Client: My target is a zinc-finger-containing protein from Pseudomonadota, possibly just one domain of it. The site is a mostly helical surface with a short loop, and the binder is a nanobody.

Target sequence: MPVPTACPYCEGPVALVNNREIYGREYGAWPYAYRCAPCDAMVGLHPATDLPLGTLANKQLRAARAVSKQLFHSVKDRFGFTRSQAYEWLALQMGIPKAECHFGWFDLERCAQAGAVCKEVRRG

Starting nanobody: QVQLVESGGGLVQPGGRLRLSCAASGFKSINAFFQWYRQSPGTERELVAAIIYSERDSDYGDSVKGRFTISRDNAKTTVYLEMNSLKPEDTATYYCSAVRGIELYWGRGTQVTVSS

Structure prediction before any mutation:
Amino acid sequence: MPVPTACPYCEGPVALVNNREIYGREYGAWPYAYRCAPCDAMVGLHPATDLPLGTLANKQLRAARAVSKQLFHSVKDRFGFTRSQAYEWLALQMGIPKAECHFGWFDLERCAQAGAVCKEVRRG
Amino acid sequence: QVQLVESGGGLVQPGGRLRLSCAASGFKSINAFFQWYRQSPGTERELVAAIIYSERDSDYGDSVKGRFTISRDNAKTTVYLEMNSLKPEDTATYYCSAVRGIELYWGRGTQVTVSS
């Protein structure tokens, strides 16, 4: 994932910040994020790198990613999948390449799609 | 009707070999995710091996890595577990499971006993 230079919401600058500036205290062993403050858009980094974990996300998108990922973890547990099986299964159900099946990359539409697929497992 | 039937279990001496088979019926050329589990009395089921849908990779439990191999036949109707260098701690009922779409299926299990 390339280092973000412009916010996808306002096209303004993206800063690399310590996450205490967001939360009031440091969280994790690698406490950094790329942030657009006006949009409240942010993404964390892979530990010991400057590489983002996904795309910059505002509050709505972050919530959608969290909820859909939680549903996915429930499916993984129910089916007894390994991590690799779970992601391959999800990509197959969503009709996307496995390489694109990463919650940190999902837009709202893909979050909704992932959530819907996982909810079908809980019903059935 | 989907069915999974395990076979190939039995009594074997330590250091021995067995090949378990999981015959899948009610599937066509199967687009399913397969796993082998095992369970000893008084324990929870433990993942032994899993085959990735694309068949490019497989996952194994730490205690069986390097000794066990999961595979599928060319028609993809049978899943195998090749078990080498068997140890007494491998004694368990071995179960095949499959996920197709949103459905999870289990076999009845086959007993493997590793004893002198």
């Amino acid at each position: 994932m390339p280092v973000p230079t412009a916010c996808p919401y306002c096209e303004g600058p993206v800063a690399l910040v310590n996450n205490r500036e967001i939360y009031g205290r440091e969280y994790g062993a690698w406490p950094y994020a790329y942030r657009c403050a006006p949009c409240d858009a942010m993404v964390g980094l892979h530990p010991a790198t400057d590489l983002p974990l996904g795309t910059l996300a505002n509050k709505q998108l972050r919530a959608a990613r969290a909820v859909s990922k939680q549903l996915f973890h429930s499916v993984k547990d129910r089916f007894g999948f390994t991590r690799s099986q779970a992601y391959e299964w999800l990509a197959l159900q969503m009709g996307i390449p496995k390489a694109e099946c990463h919650f940190g990359w999902f837009d709202l539409e893909r979050c909704a799609q992932a959530g819907a697929v996982c909810k079908e497992v809980r019903r059935g | 009707q989907v069915q999974l039937v395990e076979s190939g279990g039995g009594l074997v001496q330590p250091g021995g070999r067995l090949r378990l088979s999981c015959a899948a019926s009610g599937f066509k050329s199967i687009n399913a995710f397969f796993q082998w589990y095992r369970q000893s009395p008084g324990t929870e089921r433990e993942l032994v091996a899993a085959i990735i849908y694309s068949e490019r990779d497989s996952d194994y439990g730490d205690s069986v890595k390097g000794r066990f191999t999961i595979s599928r036949d060319n028609a993809k109707t049978t899943v195998y577990l090749e078990m080498n260098s068997l140890k007494p701690e491998d004694t368990a009922t071995y179960y095949c499971s499959a996920v197709r779409g949103i459905e999870l299926y289990w076999g009845r299990g086959t007993q493997v006993t590793v004893s002198s």

How do they meet?

Consultant: The structures and every effect on binding come from computation, not measurement. Numbering runs sequentially along each chain, without an antibody scheme.

In the binder's CDR1, F33 lies against target F81, Q85, E88, W89 and L92, while Q35 hydrogen-bonds to target Q85 and the backbone of F79. CDR2 runs past target T82, S84, Q85 and E88. CDR3 meets target F79, F81 and W89 and reaches E120 and V121. Each mutant is compared with the baseline, meaning the best design so far.

Client: What does Y53W in CDR2 do?

Consultant: Predicted affinity stays about the same, so the baseline stands. The tyrosine rests against target E88 and hydrogen-bonds to it through its backbone. Tryptophan keeps the packing but loses the bond, and its larger ring finds no new partner.

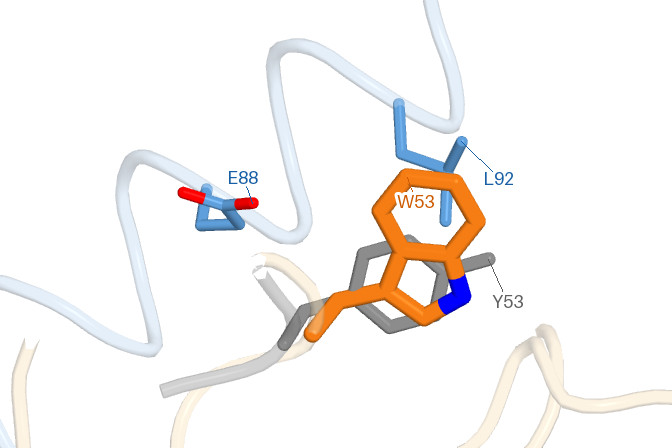
Y53W beside target E88 and L92, with the old side chain in gray, the new one in orange and target residues in blue. Each close-up shows one of several predicted models, with close polar atoms joined by dashes; some don't hold up in repeat predictions, and the text doesn't count them.

Client: And S54K, next door?

Consultant: The modelled interface is no better or worse overall, and serine stays. S54 hydrogen-bonds to target E88 through both side chain and backbone, whereas lysine makes no lasting contact. Binder Y53 also loses its backbone bond to E88, while I52 gains packing there. These particular bonds appear dispensable.

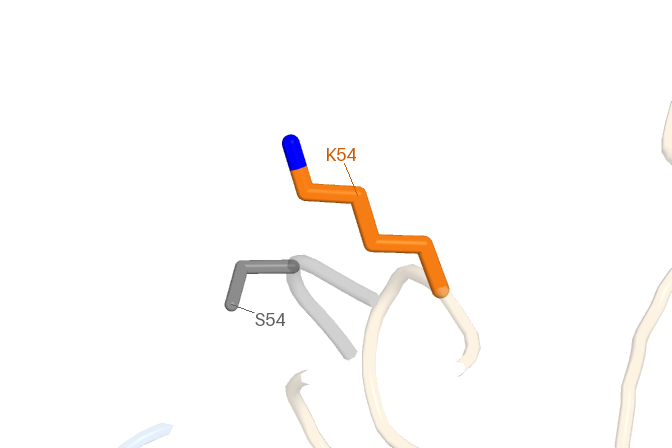
S54K, with the old binder laid onto the new pose and no target residue close enough to draw.

Client: How about A50V, also in CDR2?

Consultant: Predicted affinity decreases sharply. The alanine sits against target Q85, and with valine the nanobody has no reliable placement. There may simply be too little room for a branched side chain.

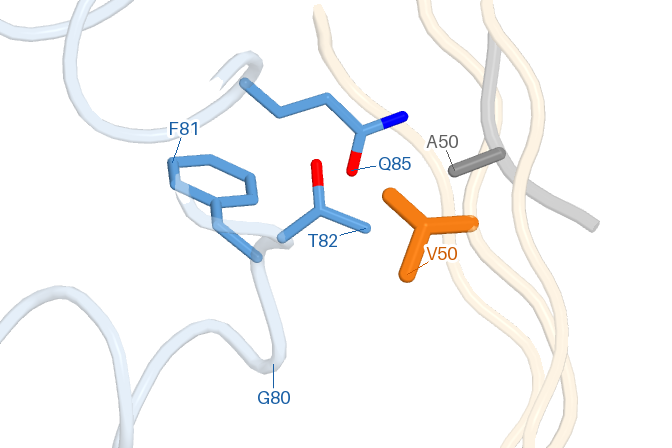
A50V with target G80, F81, T82 and Q85.

Client: What happens with F33Y in CDR1?

Consultant: The modelled interface deteriorates. Tyrosine retains the phenylalanine's contacts with target F81, E88 and W89 but loses Q85 and L92. Binder Q35 also loses its bond to the target F79 backbone, and Y53 its backbone bond to E88. Accommodating the hydroxyl probably shifts the ring and its neighbours.

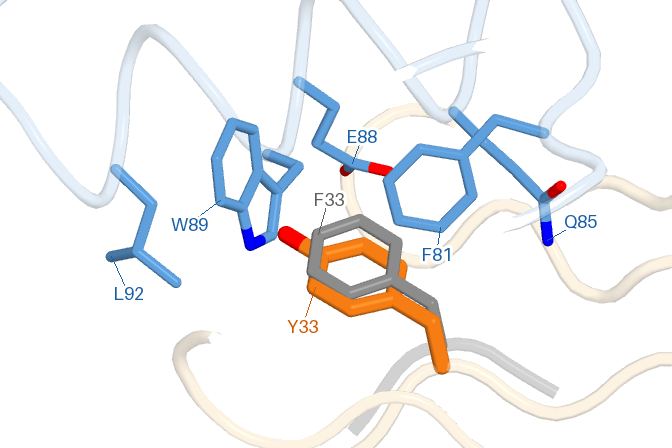
F33Y among target F81, Q85, E88, W89 and L92.

Client: What about I52F in CDR2?

Consultant: It brings a large decrease in predicted affinity. Isoleucine leans on target S84, but the phenylalanine mutant settles into no convincing pose. A rigid aromatic ring may be too bulky this close to the target helix.

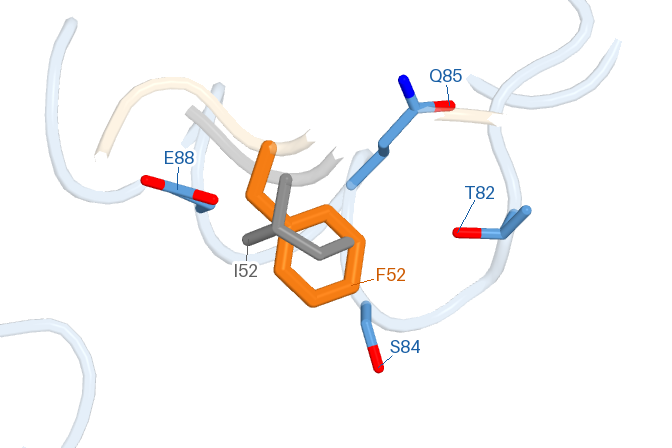
I52F with target T82, S84, Q85 and E88.

Client: Back in CDR1, how does Q35H fare?

Consultant: The modelled interface deteriorates badly. Histidine still hydrogen-bonds to target Q85 and packs against it and F81, but lacks glutamine's bond to the F79 backbone. Binder F34 loses its backbone bond to Q85 too, although I52 gains contact with E88. Glutamine's flexible amide seems to bridge the target's loop and helix in a way the ring cannot.

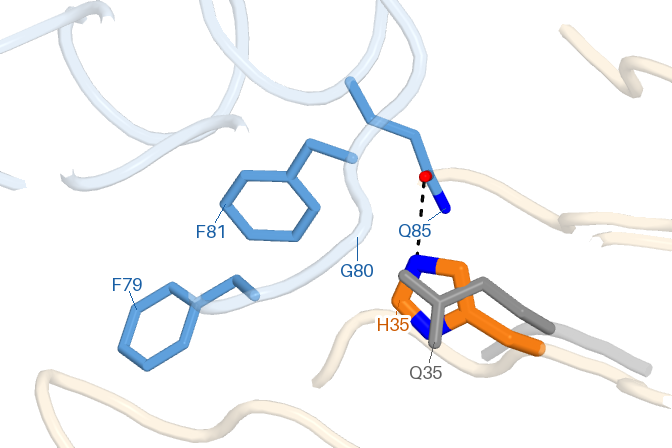
Q35H beside target F79, G80, F81 and Q85.

Client: Turning to CDR3, what does V99S do?

Consultant: Predicted affinity decreases steeply. Valine nestles against the rings of target F79 and F81, and with serine no dependable pose emerges. A small polar group is probably a poor partner for that greasy surface.

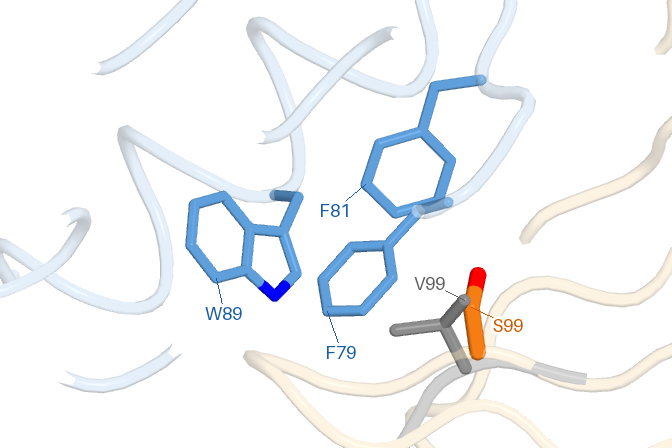
V99S laid onto the earlier design's pose, with target F79, F81 and W89.

Client: And V99L, which keeps the position hydrophobic?

Consultant: Here too the modelled interface deteriorates severely. Valine's fit against target F79 and F81 gives way to an uncertain placement of the binder. Leucine is longer and branches farther from the backbone, which suggests that shape matters as well as hydrophobicity.

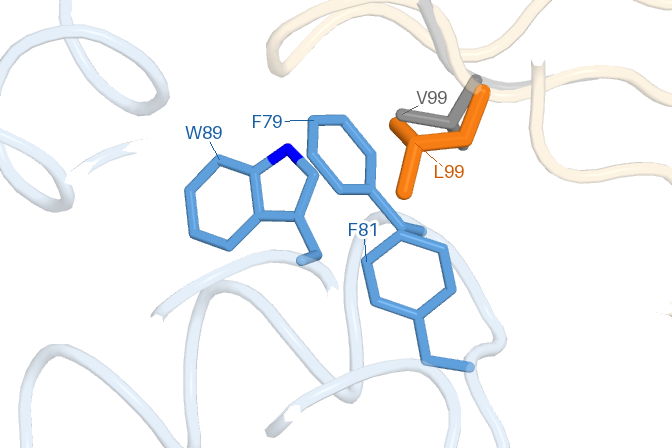
V99L laid onto the earlier design's pose, beside target F79, F81 and W89.

Client: What about V99G?

Consultant: The decrease in predicted affinity is large, and the binding pose is unresolved. Glycine has no side chain to cover target F79 and F81, and it may also loosen the base of CDR3.

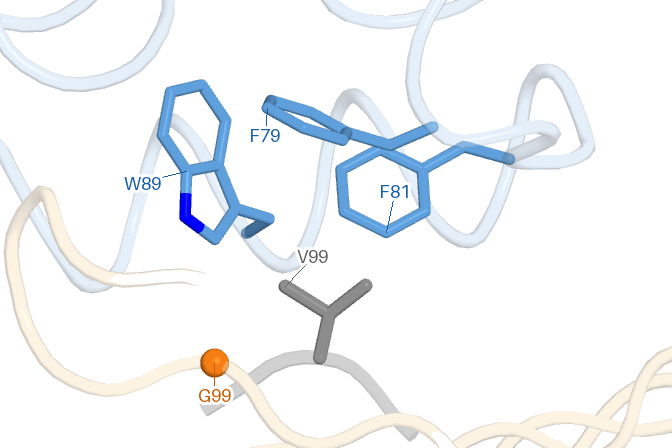
V99G with target F79, F81 and W89.

Client: How does V99A compare with the baseline?

Consultant: Predicted affinity decreases greatly, again without a trustworthy pose. A lone methyl group presumably cannot fill the space valine occupies against target F79 and F81. The starting design remains the baseline.

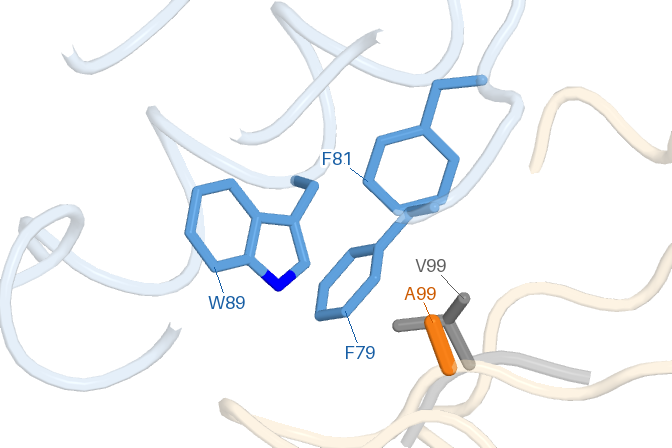
V99A beside target F79, F81 and W89.

Client: What does E55D in CDR2 do?

Consultant: The modelled interface improves, and E55D is carried into the baseline. Neither glutamate nor aspartate holds a steady contact with the target, but the neighbours rearrange. Binder I52 gains packing against target E88, and Y53 bonds to E88 through its side chain instead of its backbone. Binder S54 loses its backbone bond to E88, and A50 its contact with Q85. The shorter side chain may alter how the loop sits, though these contacts don't clearly explain the gain.

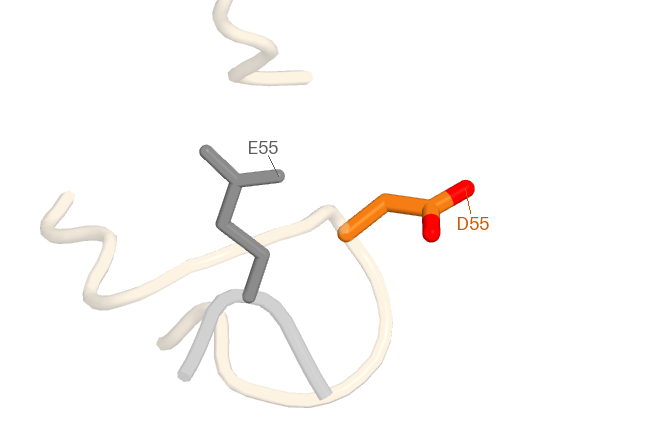
E55D, with the old binder laid onto the new pose and no target residue near enough to draw.

Client: On that baseline, what about I52E?

Consultant: Predicted affinity decreases sharply. Isoleucine now touches target S84, Q85 and E88, whereas the glutamate mutant cannot be placed with confidence. Repulsion from the negatively charged E88 is a plausible cause.

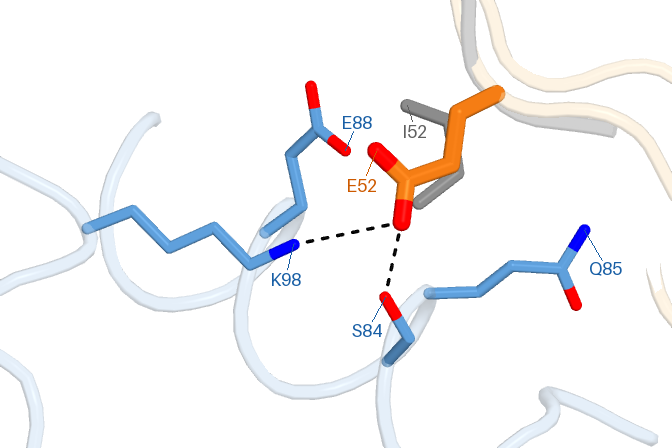
I52E with target S84, Q85, E88 and K98.

Client: And V99I in CDR3?

Consultant: The modelled interface deteriorates greatly, so valine stays. Isoleucine lies against target F79 and F81 just as valine does, and the contacts leave the result unexplained.

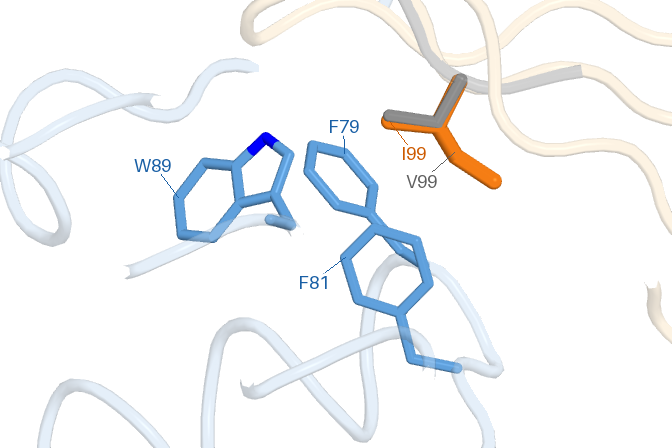
V99I with target F79, F81 and W89.

Client: How does I52N fare?

Consultant: Predicted affinity increases, and I52N joins E55D in the baseline. Where isoleucine only packs, asparagine hydrogen-bonds to target S84 and E88 while staying against Q85 and E88. Binder Y53 gains contact with target L92 and gives up its side-chain bond to E88, and S54 recovers its backbone bond to E88. A compact, neutral amide probably suits this polar patch because it offers hydrogen bonds without phenylalanine's bulk or glutamate's charge.

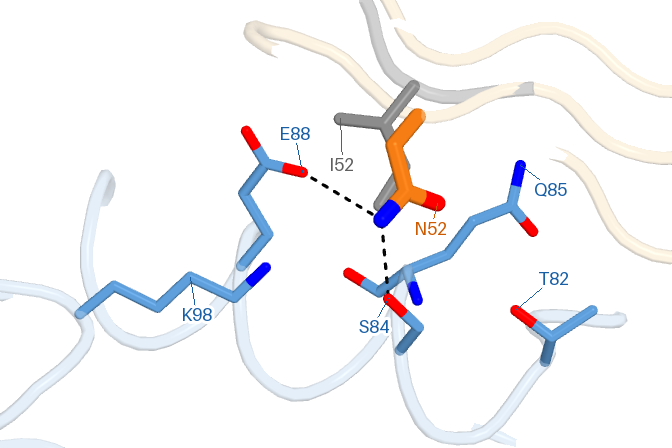
I52N among target T82, S84, Q85, E88 and K98.

Client: What happens with I102Y in CDR3?

Consultant: Predicted affinity is essentially unchanged, and the mutation is not kept. Tyrosine preserves isoleucine's contacts with target E120 and V121 and adds W89 and V117. Touching more of the target does not necessarily make a better modelled interface.

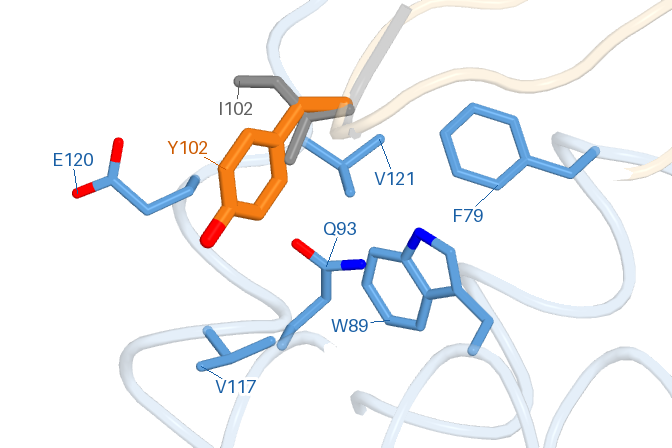
I102Y with target F79, W89, Q93, V117, E120 and V121.

Client: What about F33M in CDR1?

Consultant: Predicted affinity decreases. Methionine still reaches target F81, Q85, E88 and W89 but misses L92, and binder S54 loses its backbone bond to E88. A flexible chain likely fills this space less well than the flat phenyl ring. Tyrosine also loses L92, so the fit seems particular to phenylalanine.

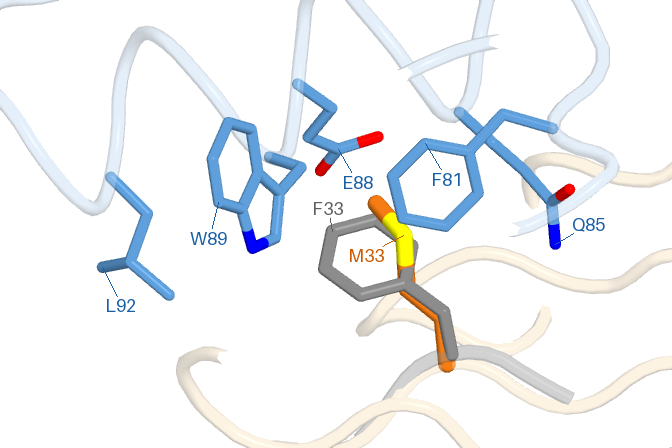
F33M among target F81, Q85, E88, W89 and L92.

Client: What does V99I do now that the baseline carries N52?

Consultant: This time the modelled interface holds about level, and valine is retained. Both side chains meet target F79 and F81, and binder Q35 gains a bond to the target G80 backbone. The two V99I mutants differ only at position 52, so the cost of a mutation apparently can depend on another loop.

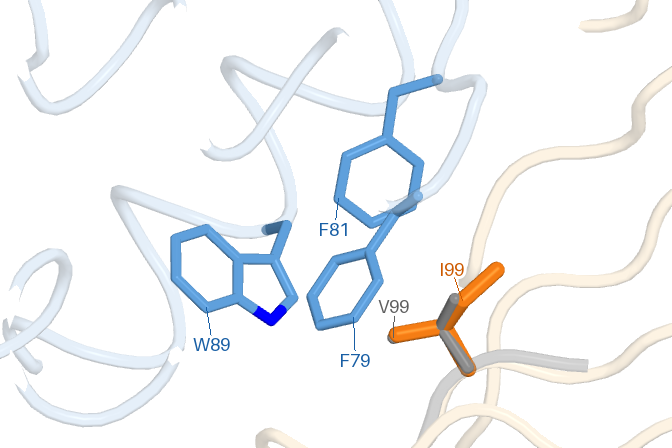
V99I beside target F79, F81 and W89.

Client: And N52Y in CDR2?

Consultant: There is a large decrease in predicted affinity. Tyrosine keeps a hydrogen bond to target S84 and lies against S84 and Q85, but loses both asparagine's bond to E88 and its packing there. Together with I52F, this suggests that an aromatic ring fits poorly here, even one that can hydrogen-bond.

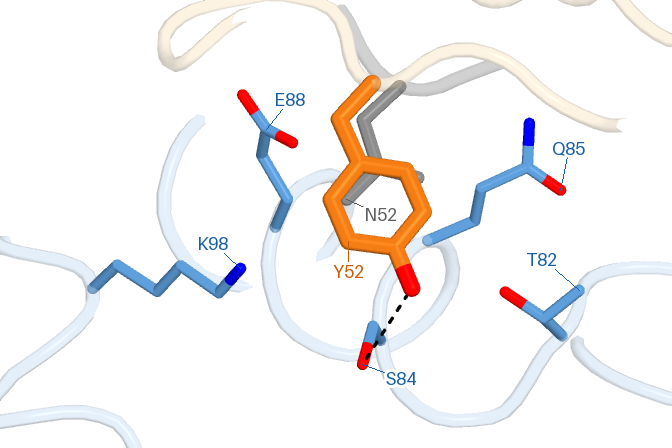
N52Y with target T82, S84, Q85, E88 and K98.

Client: Which design comes out best overall?

Consultant: The one carrying E55D and I52N. Its predicted affinity is higher than the starting nanobody's, and its interface is modelled with moderate confidence. Whether it really binds is unknown.

Final sequence: QVQLVESGGGLVQPGGRLRLSCAASGFKSINAFFQWYRQSPGTERELVAAINYSDRDSDYGDSVKGRFTISRDNAKTTVYLEMNSLKPEDTATYYCSAVRGIELYWGRGTQVTVSS

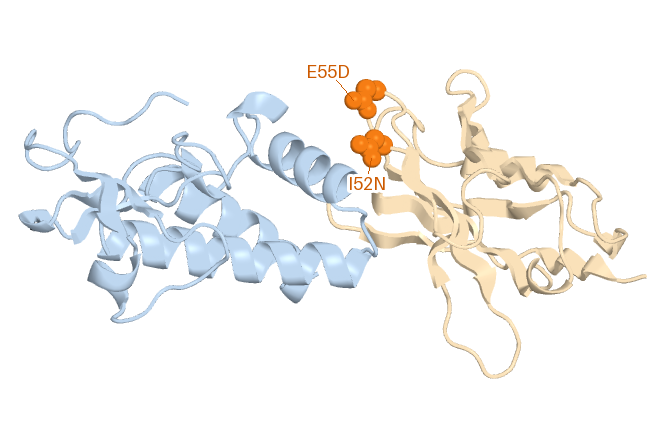
The whole final complex, with the target in pale blue, the binder in pale orange and the side chains changed by E55D and I52N as orange spheres.

Client: So what does this target want from a binder?

Consultant: The predictions favor closely fitted hydrophobic side chains on the target's aromatic patch. That means phenylalanine at binder position 33, against target F81, W89 and L92, and valine at 99, against F79 and F81. Tyrosine and methionine at 33 are disfavored, as are smaller residues or leucine at 99, where isoleucine is at best neutral.

Along the polar stretch, they favor neutral amides: glutamine at binder position 35, linking target Q85 to the F79 backbone, and asparagine at 52, bonding to target S84 and E88. They also prefer a small alanine at 50 and aspartate over glutamate at 55, the latter probably for an indirect reason. Binder positions 53, 54 and 102 each tolerate the larger residue tried, with no predicted gain. The polar stretch is otherwise unforgiving, and the predictions argue strongly against histidine at 35, valine at 50, and an aromatic ring or glutamate at 52.